User: The site on this target, the UPF0438 protein YifE from Gallaecimonas, mixes charged and polar side chains with exposed loop backbone and a little hydrophobic surface. How can an antibody Fv cover it while replacing the hydrogen bonds those groups make with water?

The target is: MQTSFVSSKRFFDQKHFPHGFARSGDFTRSEANLLEAHGQSLQALASGLLSPATAEEHQFLETCQGTRQPASALEKVWAKYQRILDNRKRVLTLCDDWASLRNAKARYDEPDDSSED

The starting VH and VL are: VH: EVQLQESGPSLVKPSQTLSLTCSVTGDTSKIGLWSWIRKFPGNKLEYMGYIFLAGSTLYHPSLKSRISITRDTSKNQYYLQLNSVTTEDTATYYCASGGGKVWGAGTTVTVSS VL: DIVLTQSPATLSVTPGDSVSLSCRASQSVSTNLHWYQQKSHESPRLLIKYATKLMSGIPSRFSGSGSGTDFTLSINSVETEDFGMYFCQQAEDTPYTFGGGTKLEIK

Structure prediction before any mutation:
């Protein structure tokens, strides 16, 4: 039986969560642990860099593409992470528009290409 | 927004291979799953299979021995190949994004001698 | 494969009537059940996903309910533009499958 969501290193998002997931106030310890343990493989699968090899990985991708709802803890935490990034992108865009008028930089960098269709 | 258009032959003889192309225009940067679906006479729909951006596919088990879904990401094209067709493969064929969020216009294929 | 059974096969109504269309699954699909509308000479259009989530641009007279094995698409006060075919589709397990459809037609 093939193991799903194998990651070679712990996952961090220095750009959006410079103090880690657990310290952000957005994730429980359990959620943060899942992201740290599996986020590398989740991101690689979601971005298309890695092909799914197991039924669980296929189902994860279906969830990412919006054909089915998140069901597993891992699917739910990844969906939550994406929602937080999308919300921060929206807020940052509004701030960037204002800052552009005053020639000021936003405090928080806008993530590249993070929105779902 | 994306637009999908199917193209290929409208008539195929039994035992031949049906080949269809889905041409996609618009912003595809957020779409990572592309599907082929067909509608038989009598309004029956069948989800034939799909392909992920990375190239992995899932096929309907009844078609697995004769279906191939492939892609050319540089052309934004997705391909359906169905081998050894019979008159039972007569249908309107659709490509769709995200499993059914946006559908192509459809192309009717008749399998007849 | 998960079999979806839609009933009735045909539903004849007068504009202004309220109707319910049924979709029953052979095993639980949780809330991974979607509804499509297909009018004559058109491609299917996604109306509702996840049993209850109305898609953007779809009139509020459409609603969905259910979970598990029994699902309903409701149309409050049918309008003339609503006549056509309605299909349910499950995405709980591969292969994804469709119901046989319900034809909504003018009485």
């Amino acid at each position: 039986m093939q193991t799903s969501f194998v990651s070679s290193k712990r996952f961090f998002d220095q750009k959006h969560f410079p103090h880690g997931f657990a310290r952000s106030g957005d994730f429980t310890r359990s959620e943060a642990n899942l992201l740290e343990a599996h986020g590398q493989s989740l991101q690689a699968l979601a971005s298309g860099l890695l092909s799914p090899a197991t039924a669980e990985e296929h189902q994860f991708l279906e969830t990412c593409q919006g054909t089915r709802q998140p069901a597993s803890a891992l699917e739910k935490v990844w969906a939550k992470y994406q929602r937080i990034l999308d919300n921060r992108k929206r807020v940052l865009t509004l701030c960037d528009d204002w800052a552009s008028l005053r020639n000021a930089k936003a405090r928080y960098d806008e993530p590249d290409d993070s929105s779902e269709d | 927004e994306v637009q999908l258009q199917e193209s290929g032959p409208s008539l195929v003889k039994p035992s031949q291979t049906l080949s269809l192309t889905c041409s996609v225009t618009g912003d595809t940067s957020k779409i990572g799953l592309w599907s082929w679906i067909r509608k038989f006479p009598g309004n029956k729909l069948e989800y034939m299979g799909y392909i992920f951006l990375a190239g992995s596919t899932l096929y309907h088990p009844s078609l697995k021995s004769r279906i191939s879904i492939t892609r050319d990401t540089s052309k934004n094209q997705y391909y359906l190949q169905l081998n050894s067709v019979t008159t039972e493969d007569t249908a309107t064929y659709y490509c769709a994004s995200g499993g059914g969020k946006v559908w192509g216009a459809g192309t009717t294929v008749t399998v007849s001698s | 494969d998960i079999v979806l059974t839609q009933s009735p096969a045909t539903l004849s109504v007068t504009p202004g009537d309220s109707v319910s269309l049924s979709c029953r699954a052979s095993q639980s699909v949780s809330t991974n059940l979607h509804w499509y509308q297909q009018k004559s000479h058109e491609s299917p259009r996604l109306l509702i996903k996840y049993a209850t989530k109305l898609m953007s641009g779809i009139p509020s007279r459409f609603s969905g309910s259910g979970s598990g094995t029994d699902f309903t698409l409701s149309i409050n006060s049918v309008e003339t533009e609503d006549f056509g075919m309605y299909f349910c589709q499950q995405a709980e397990d591969t292969p994804y499958t469709f119901g046989g459809g319900t034809k909504l037609e003018i009485k």

Model: It needs polar partners in the right places and close packing around them. Initially, VH meets the target's helical His58, Leu61, Glu62 and Gln65, plus nearby loop residues Gly48 and Pro52. VL mainly reads the loop from Gly66 to Gln69. Numbering runs sequentially along each chain, without an antibody scheme. All structures and binding outcomes here are computed, and none has experimental support.

User: The starting design is our template. VL Glu92, in CDR-L3, only grazes the target's Arg68. How is binding affected by Glu92Gln?

Model: Negatively, the prediction says. Glutamine grazes Arg68 too, but carries no charge, so the likely loss is electrostatic attraction, which needs no close contact.

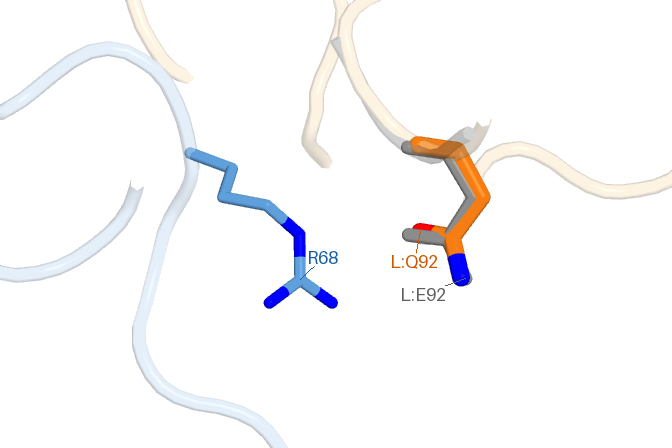
VL Glu92Gln beside the target's Arg68, with the old binder overlaid on the new pose, the old side chain gray, the new one orange and target residues blue. In every panel, a dashed line is a polar contact in that particular model; a bond that most other predictions lack is treated as absent in the text.

User: VH Ser56, in CDR-H2, rests against the target's Pro52. After Ser56Tyr, does the binder attach better?

Model: No, it is predicted to attach about as before. The ring reaches both Pro52 and His58, and VH gains other contacts with His58 and Gln65. However, VH Tyr50 stops packing on Glu62 and VH Phe52 leaves Pro52. Gains and losses seem to cancel, so the template keeps serine.

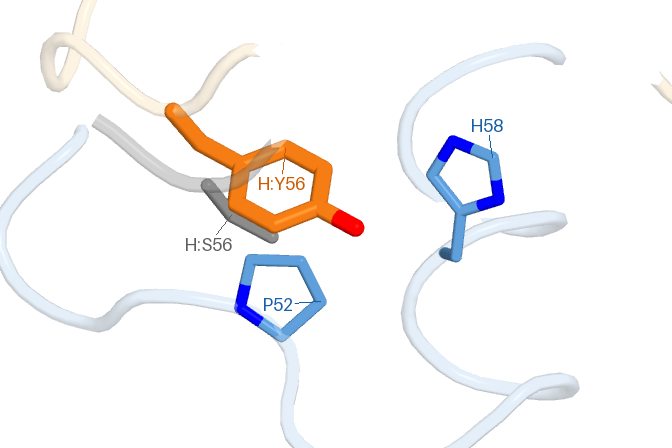
VH Ser56Tyr with the target's Pro52 and His58.

User: VH Phe52, in the same loop, lies against the target's Pro52, His58 and Leu61. Does the Phe52Tyr variant hold on more tightly?

Model: Seemingly not; its predicted grip loosens greatly. No reliable pose emerges, so its contacts are unknown. Tyrosine adds only a hydroxyl, which may be crowded or left without a partner in this largely hydrophobic patch.

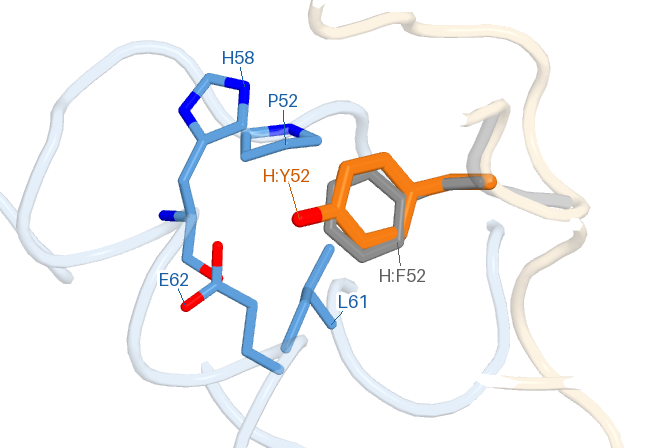
VH Phe52Tyr overlaid on the earlier design's pose, with the target's Pro52, His58, Leu61 and Glu62.

User: VH Ser29, in CDR-H1, has no lasting contact with the target. What happens to binding with Ser29Arg?

Model: Nothing really; predicted binding is roughly unchanged. Arginine finds no consistent partner either and probably stays in solvent. Serine remains.

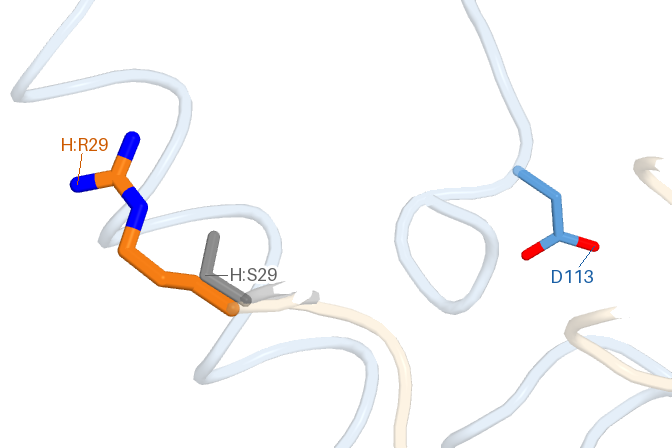
VH Ser29Arg with the target's Asp113.

User: VL Tyr96, in CDR-L3, hydrogen-bonds to the target's Glu62 and Thr67 and packs against both. Is the Tyr96Leu variant predicted to bind more strongly?

Model: No, it is predicted to bind far more weakly, and the complex has no trustworthy pose. Leucine is shorter and its side chain cannot hydrogen-bond, so it presumably leaves both polar residues unsatisfied. This trial cannot separate the value of the ring from that of the hydroxyl.

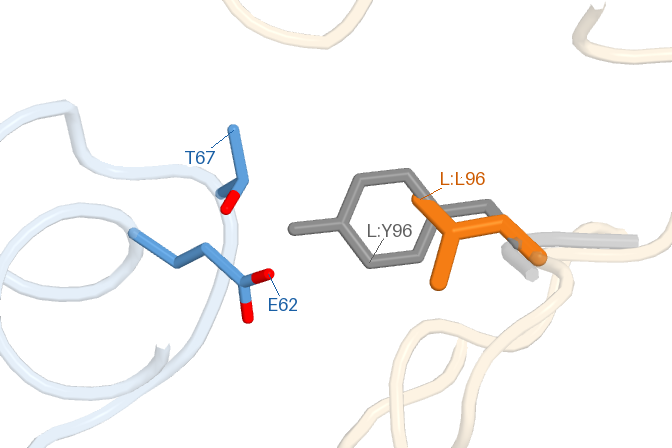
VL Tyr96Leu overlaid on the earlier design's pose, with the target's Glu62 and Thr67.

User: VH Ala54, in CDR-H2, sits against the target's Gly48. Is Ala54Ser harmful or helpful to the complex?

Model: Helpful, as modelled. Serine keeps Gly48 and also touches Ser51, while the backbone of VH Leu33 gains a hydrogen bond to Gln65. A small polar side chain plausibly fits this loop more snugly. Ser54 enters the template.

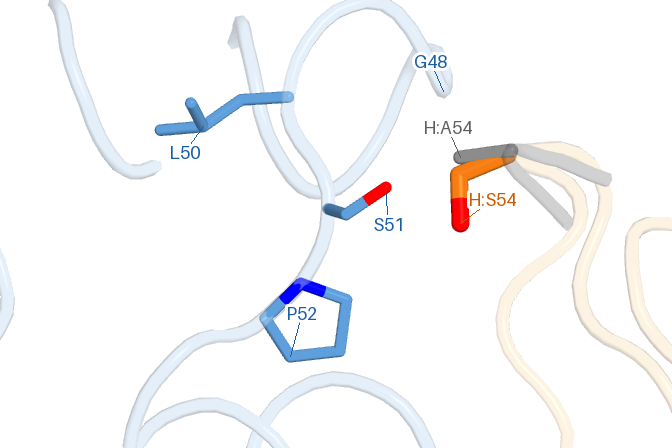
VH Ala54Ser with the target's Gly48, Leu50, Ser51 and Pro52, the old binder overlaid on the new pose.

User: VL Asp93, in CDR-L3, makes no regular contact with the target. How is binding affected by Asp93Gly?

Model: Positively, in the prediction. Glycine makes no regular contact either, so contacts don't explain the gain. Extra backbone freedom or the removal of a charge might help the loop settle. Gly93 joins Ser54 in the template.

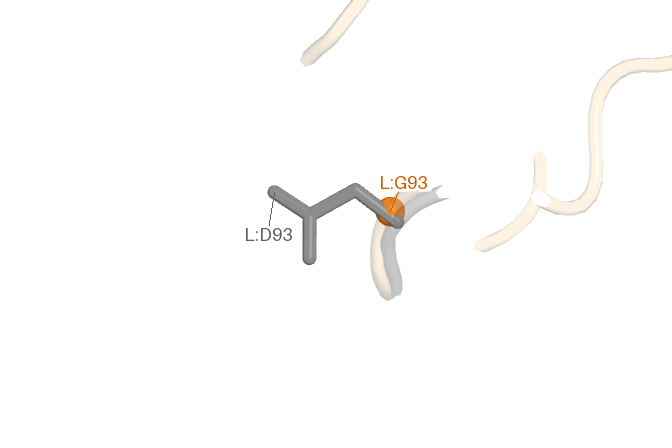
VL Asp93Gly, with no target residue near enough to be drawn.

User: VH Tyr50, in CDR-H2, now hydrogen-bonds to the target's His58 and Glu62 and packs on both. After Tyr50Phe, does the binder attach better?

Model: No, it is predicted to attach much less well. Phenylalanine retains only the packing on Glu62, and the binder shifts. VH Leu33 loses its bond to Gln65, VH Leu58 leaves His58, and VL Glu92 loses a salt bridge it has formed with Arg68. Since only a hydroxyl is removed, its hydrogen bonds probably help position the whole Fv.

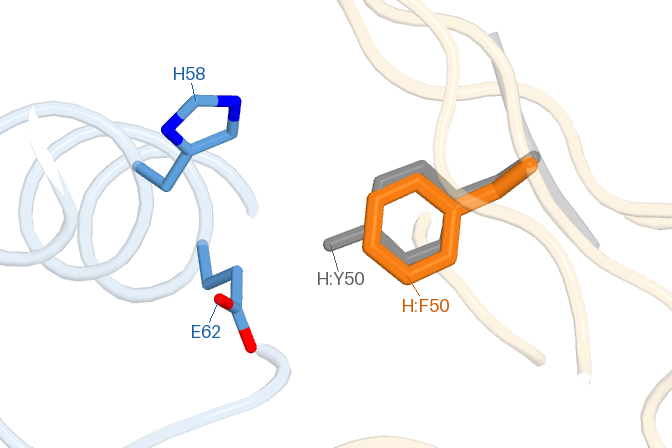
VH Tyr50Phe with the target's His58 and Glu62.

User: VH Lys30, in CDR-H1, just brushes the target's Gln65. Does the Lys30Arg variant hold on more tightly?

Model: Seemingly not; its predicted grip stays similar. Arginine forms a salt bridge with Glu116 in the target's acidic tail. That tail may be mobile and well hydrated, which would make the pairing worth little. Lysine stays.

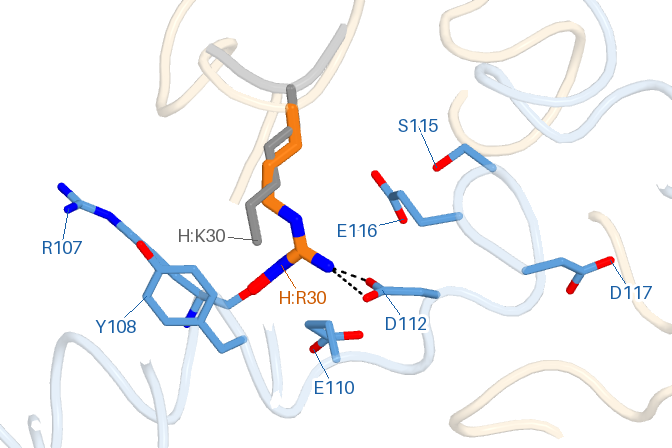
VH Lys30Arg with the target's tail, including Asp112, Ser115, Glu116 and Asp117.

User: VH Ser97, in CDR-H3, has no stable contact with the target. What happens to binding with Ser97Asp?

Model: Predicted binding gets weaker. Aspartate finds no stable partner. VH Leu33 gains packing on Glu62 and VH Gly99 a backbone bond to Gln65, but VH Tyr50 and Leu58 both lose His58. The larger, charged side chain may disturb this short loop and, through it, the wider fit.

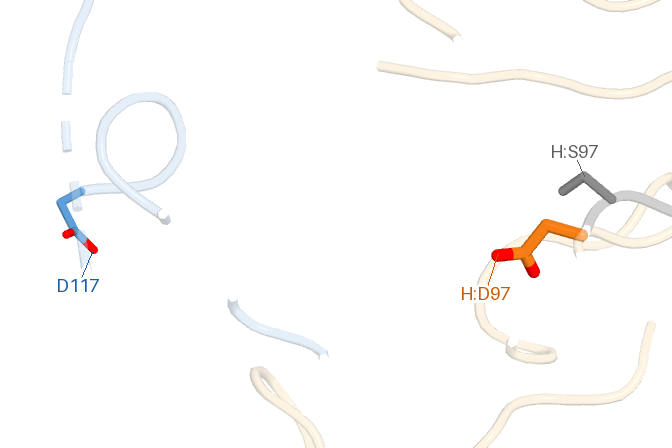
VH Ser97Asp with the target's Asp117.

User: VL Asn32, in CDR-L1, packs against the target's Arg68 and hydrogen-bonds to the backbone of Gln69. Is the Asn32Glu variant predicted to bind more strongly?

Model: No, far more weakly in the model. Glutamate keeps both contacts and adds packing on Gln69, so the contacts alone don't account for the drop. It forms no salt bridge with Arg68, and partly burying an unpaired charge could be costly.

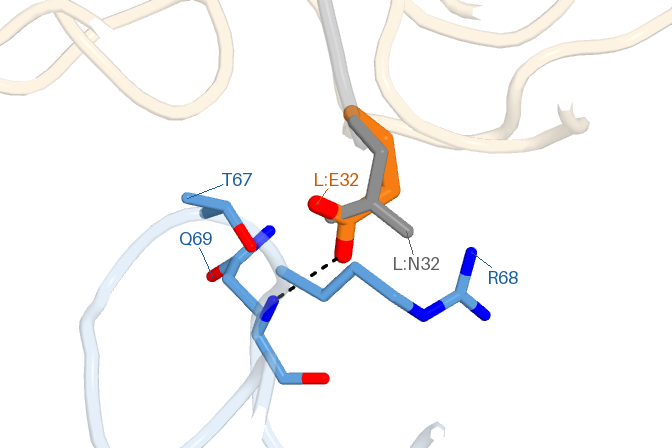
VL Asn32Glu with the target's Thr67, Arg68 and Gln69.

User: Back at VH Ser97, which still has no stable target contact, is Ser97Arg harmful or helpful to the complex?

Model: Harmful, and greatly so in the prediction. Arginine finds no stable partner, so contacts offer no explanation. Both charges fare worse than serine, suggesting that the loop needs something small and neutral here.

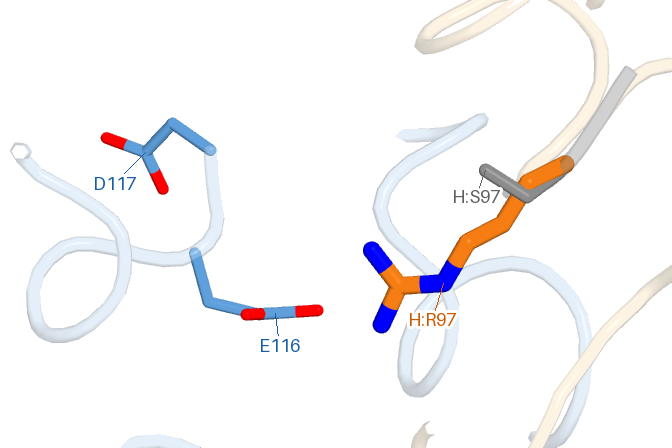
VH Ser97Arg with the target's Glu116 and Asp117.

User: VH Leu53, in CDR-H2, leans on the target's Gly48. How is binding affected by Leu53Phe?

Model: Very negatively, as computed. The ring touches Ser47 as well as Gly48, and VH Phe52 reaches Gln65, but the pose moves. VH Tyr50 loses its hydrogen bond and packing with His58, and VH Leu33 its bond to Gln65. The bulky, rigid ring probably pushes the Fv away from more valuable contacts.

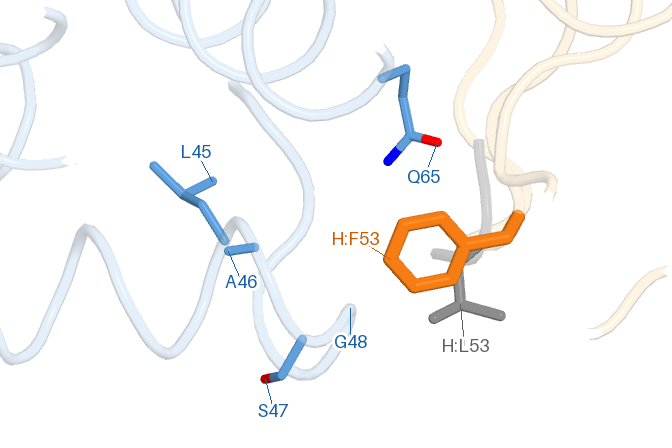
VH Leu53Phe with the target's Leu45, Ala46, Ser47, Gly48 and Gln65.

User: VL Tyr50, in CDR-L2, hydrogen-bonds to the backbone of the target's Gly66 and Arg68 and packs on Arg68 and Gln69. After Tyr50His, does the binder attach better?

Model: No, about as before in the prediction. Histidine keeps the packing and the Gly66 bond, losing only the bond to Arg68. A smaller polar ring apparently does much the same job. The template retains tyrosine.

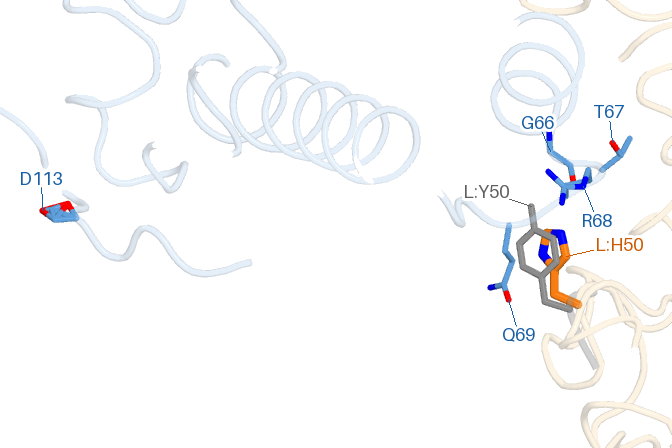
VL Tyr50His with the target's Gly66, Thr67, Arg68, Gln69 and Asp113.

User: VH Gly98, in CDR-H3, makes only glancing contact with the target's Gln65 and Thr67. Does the Gly98Gln variant hold on more tightly?

Model: Seemingly yes, according to the model. Glutamine packs against Gln65 and hydrogen-bonds to it. It likely fills space that glycine leaves empty, with an amide that can donate or accept a bond without burying charge. Gln98 enters the template.

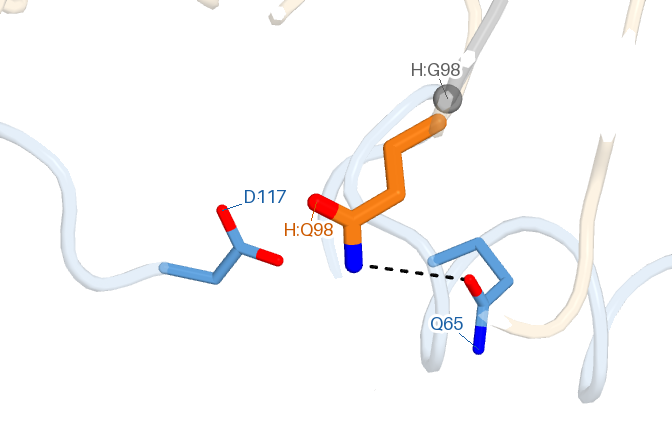
VH Gly98Gln with the target's Gln65 and Asp117.

User: Which design is best overall?

Model: The one carrying VH Ala54Ser + VH Gly98Gln + VL Asp93Gly. Its predicted binding is far better than the starting design's, and its interface is modelled with confidence.

Its sequences are: VH: EVQLQESGPSLVKPSQTLSLTCSVTGDTSKIGLWSWIRKFPGNKLEYMGYIFLSGSTLYHPSLKSRISITRDTSKNQYYLQLNSVTTEDTATYYCASQGGKVWGAGTTVTVSS VL: DIVLTQSPATLSVTPGDSVSLSCRASQSVSTNLHWYQQKSHESPRLLIKYATKLMSGIPSRFSGSGSGTDFTLSINSVETEDFGMYFCQQAEGTPYTFGGGTKLEIK

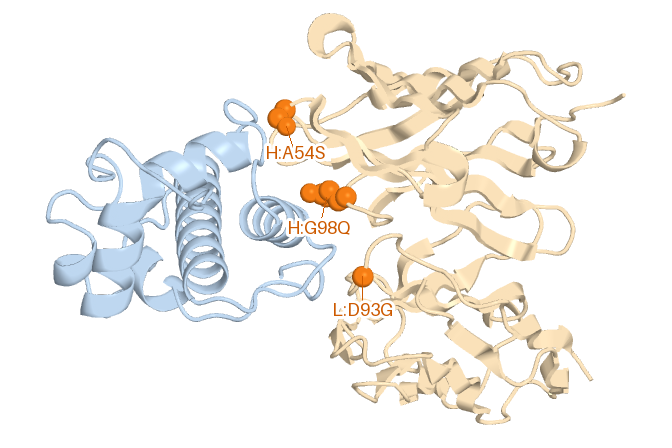
The whole final complex, with the target pale blue, the binder pale orange and the side chains that differ from the start as orange spheres.

User: What does this target want from a binder?

Model: The predictions favor polar aromatic side chains around the target's Glu62: VH Tyr50, which also bonds to His58, and VL Tyr96, which also bonds to Thr67. The patch of Pro52, His58 and Leu61 prefers the plain hydrophobic ring of VH Phe52. Near Gly48, moderate and small side chains do best, with leucine at VH 53 and serine at VH 54. The target's Gln65 suits the neutral amide of VH Gln98, alongside backbone bonds from VH Gly32 and Leu33.

For the target's Gly66 to Gln69 loop, the predictions favor neutral asparagine at VL 32, tyrosine or histidine at VL 50, and an acid at VL 92 to pair with Arg68, with glycine next door at VL 93.

They argue against removing the hydroxyl at VH 50, adding one at VH 52, putting leucine at VL 96 or phenylalanine at VH 53, and placing glutamate at VL 32 or either charge at VH 97. Arginine at VH 29 or 30 and tyrosine at VH 56 bring no predicted benefit. Extra contacts appear to help only when the central hydrogen bonds stay in place and no charge is buried without a partner.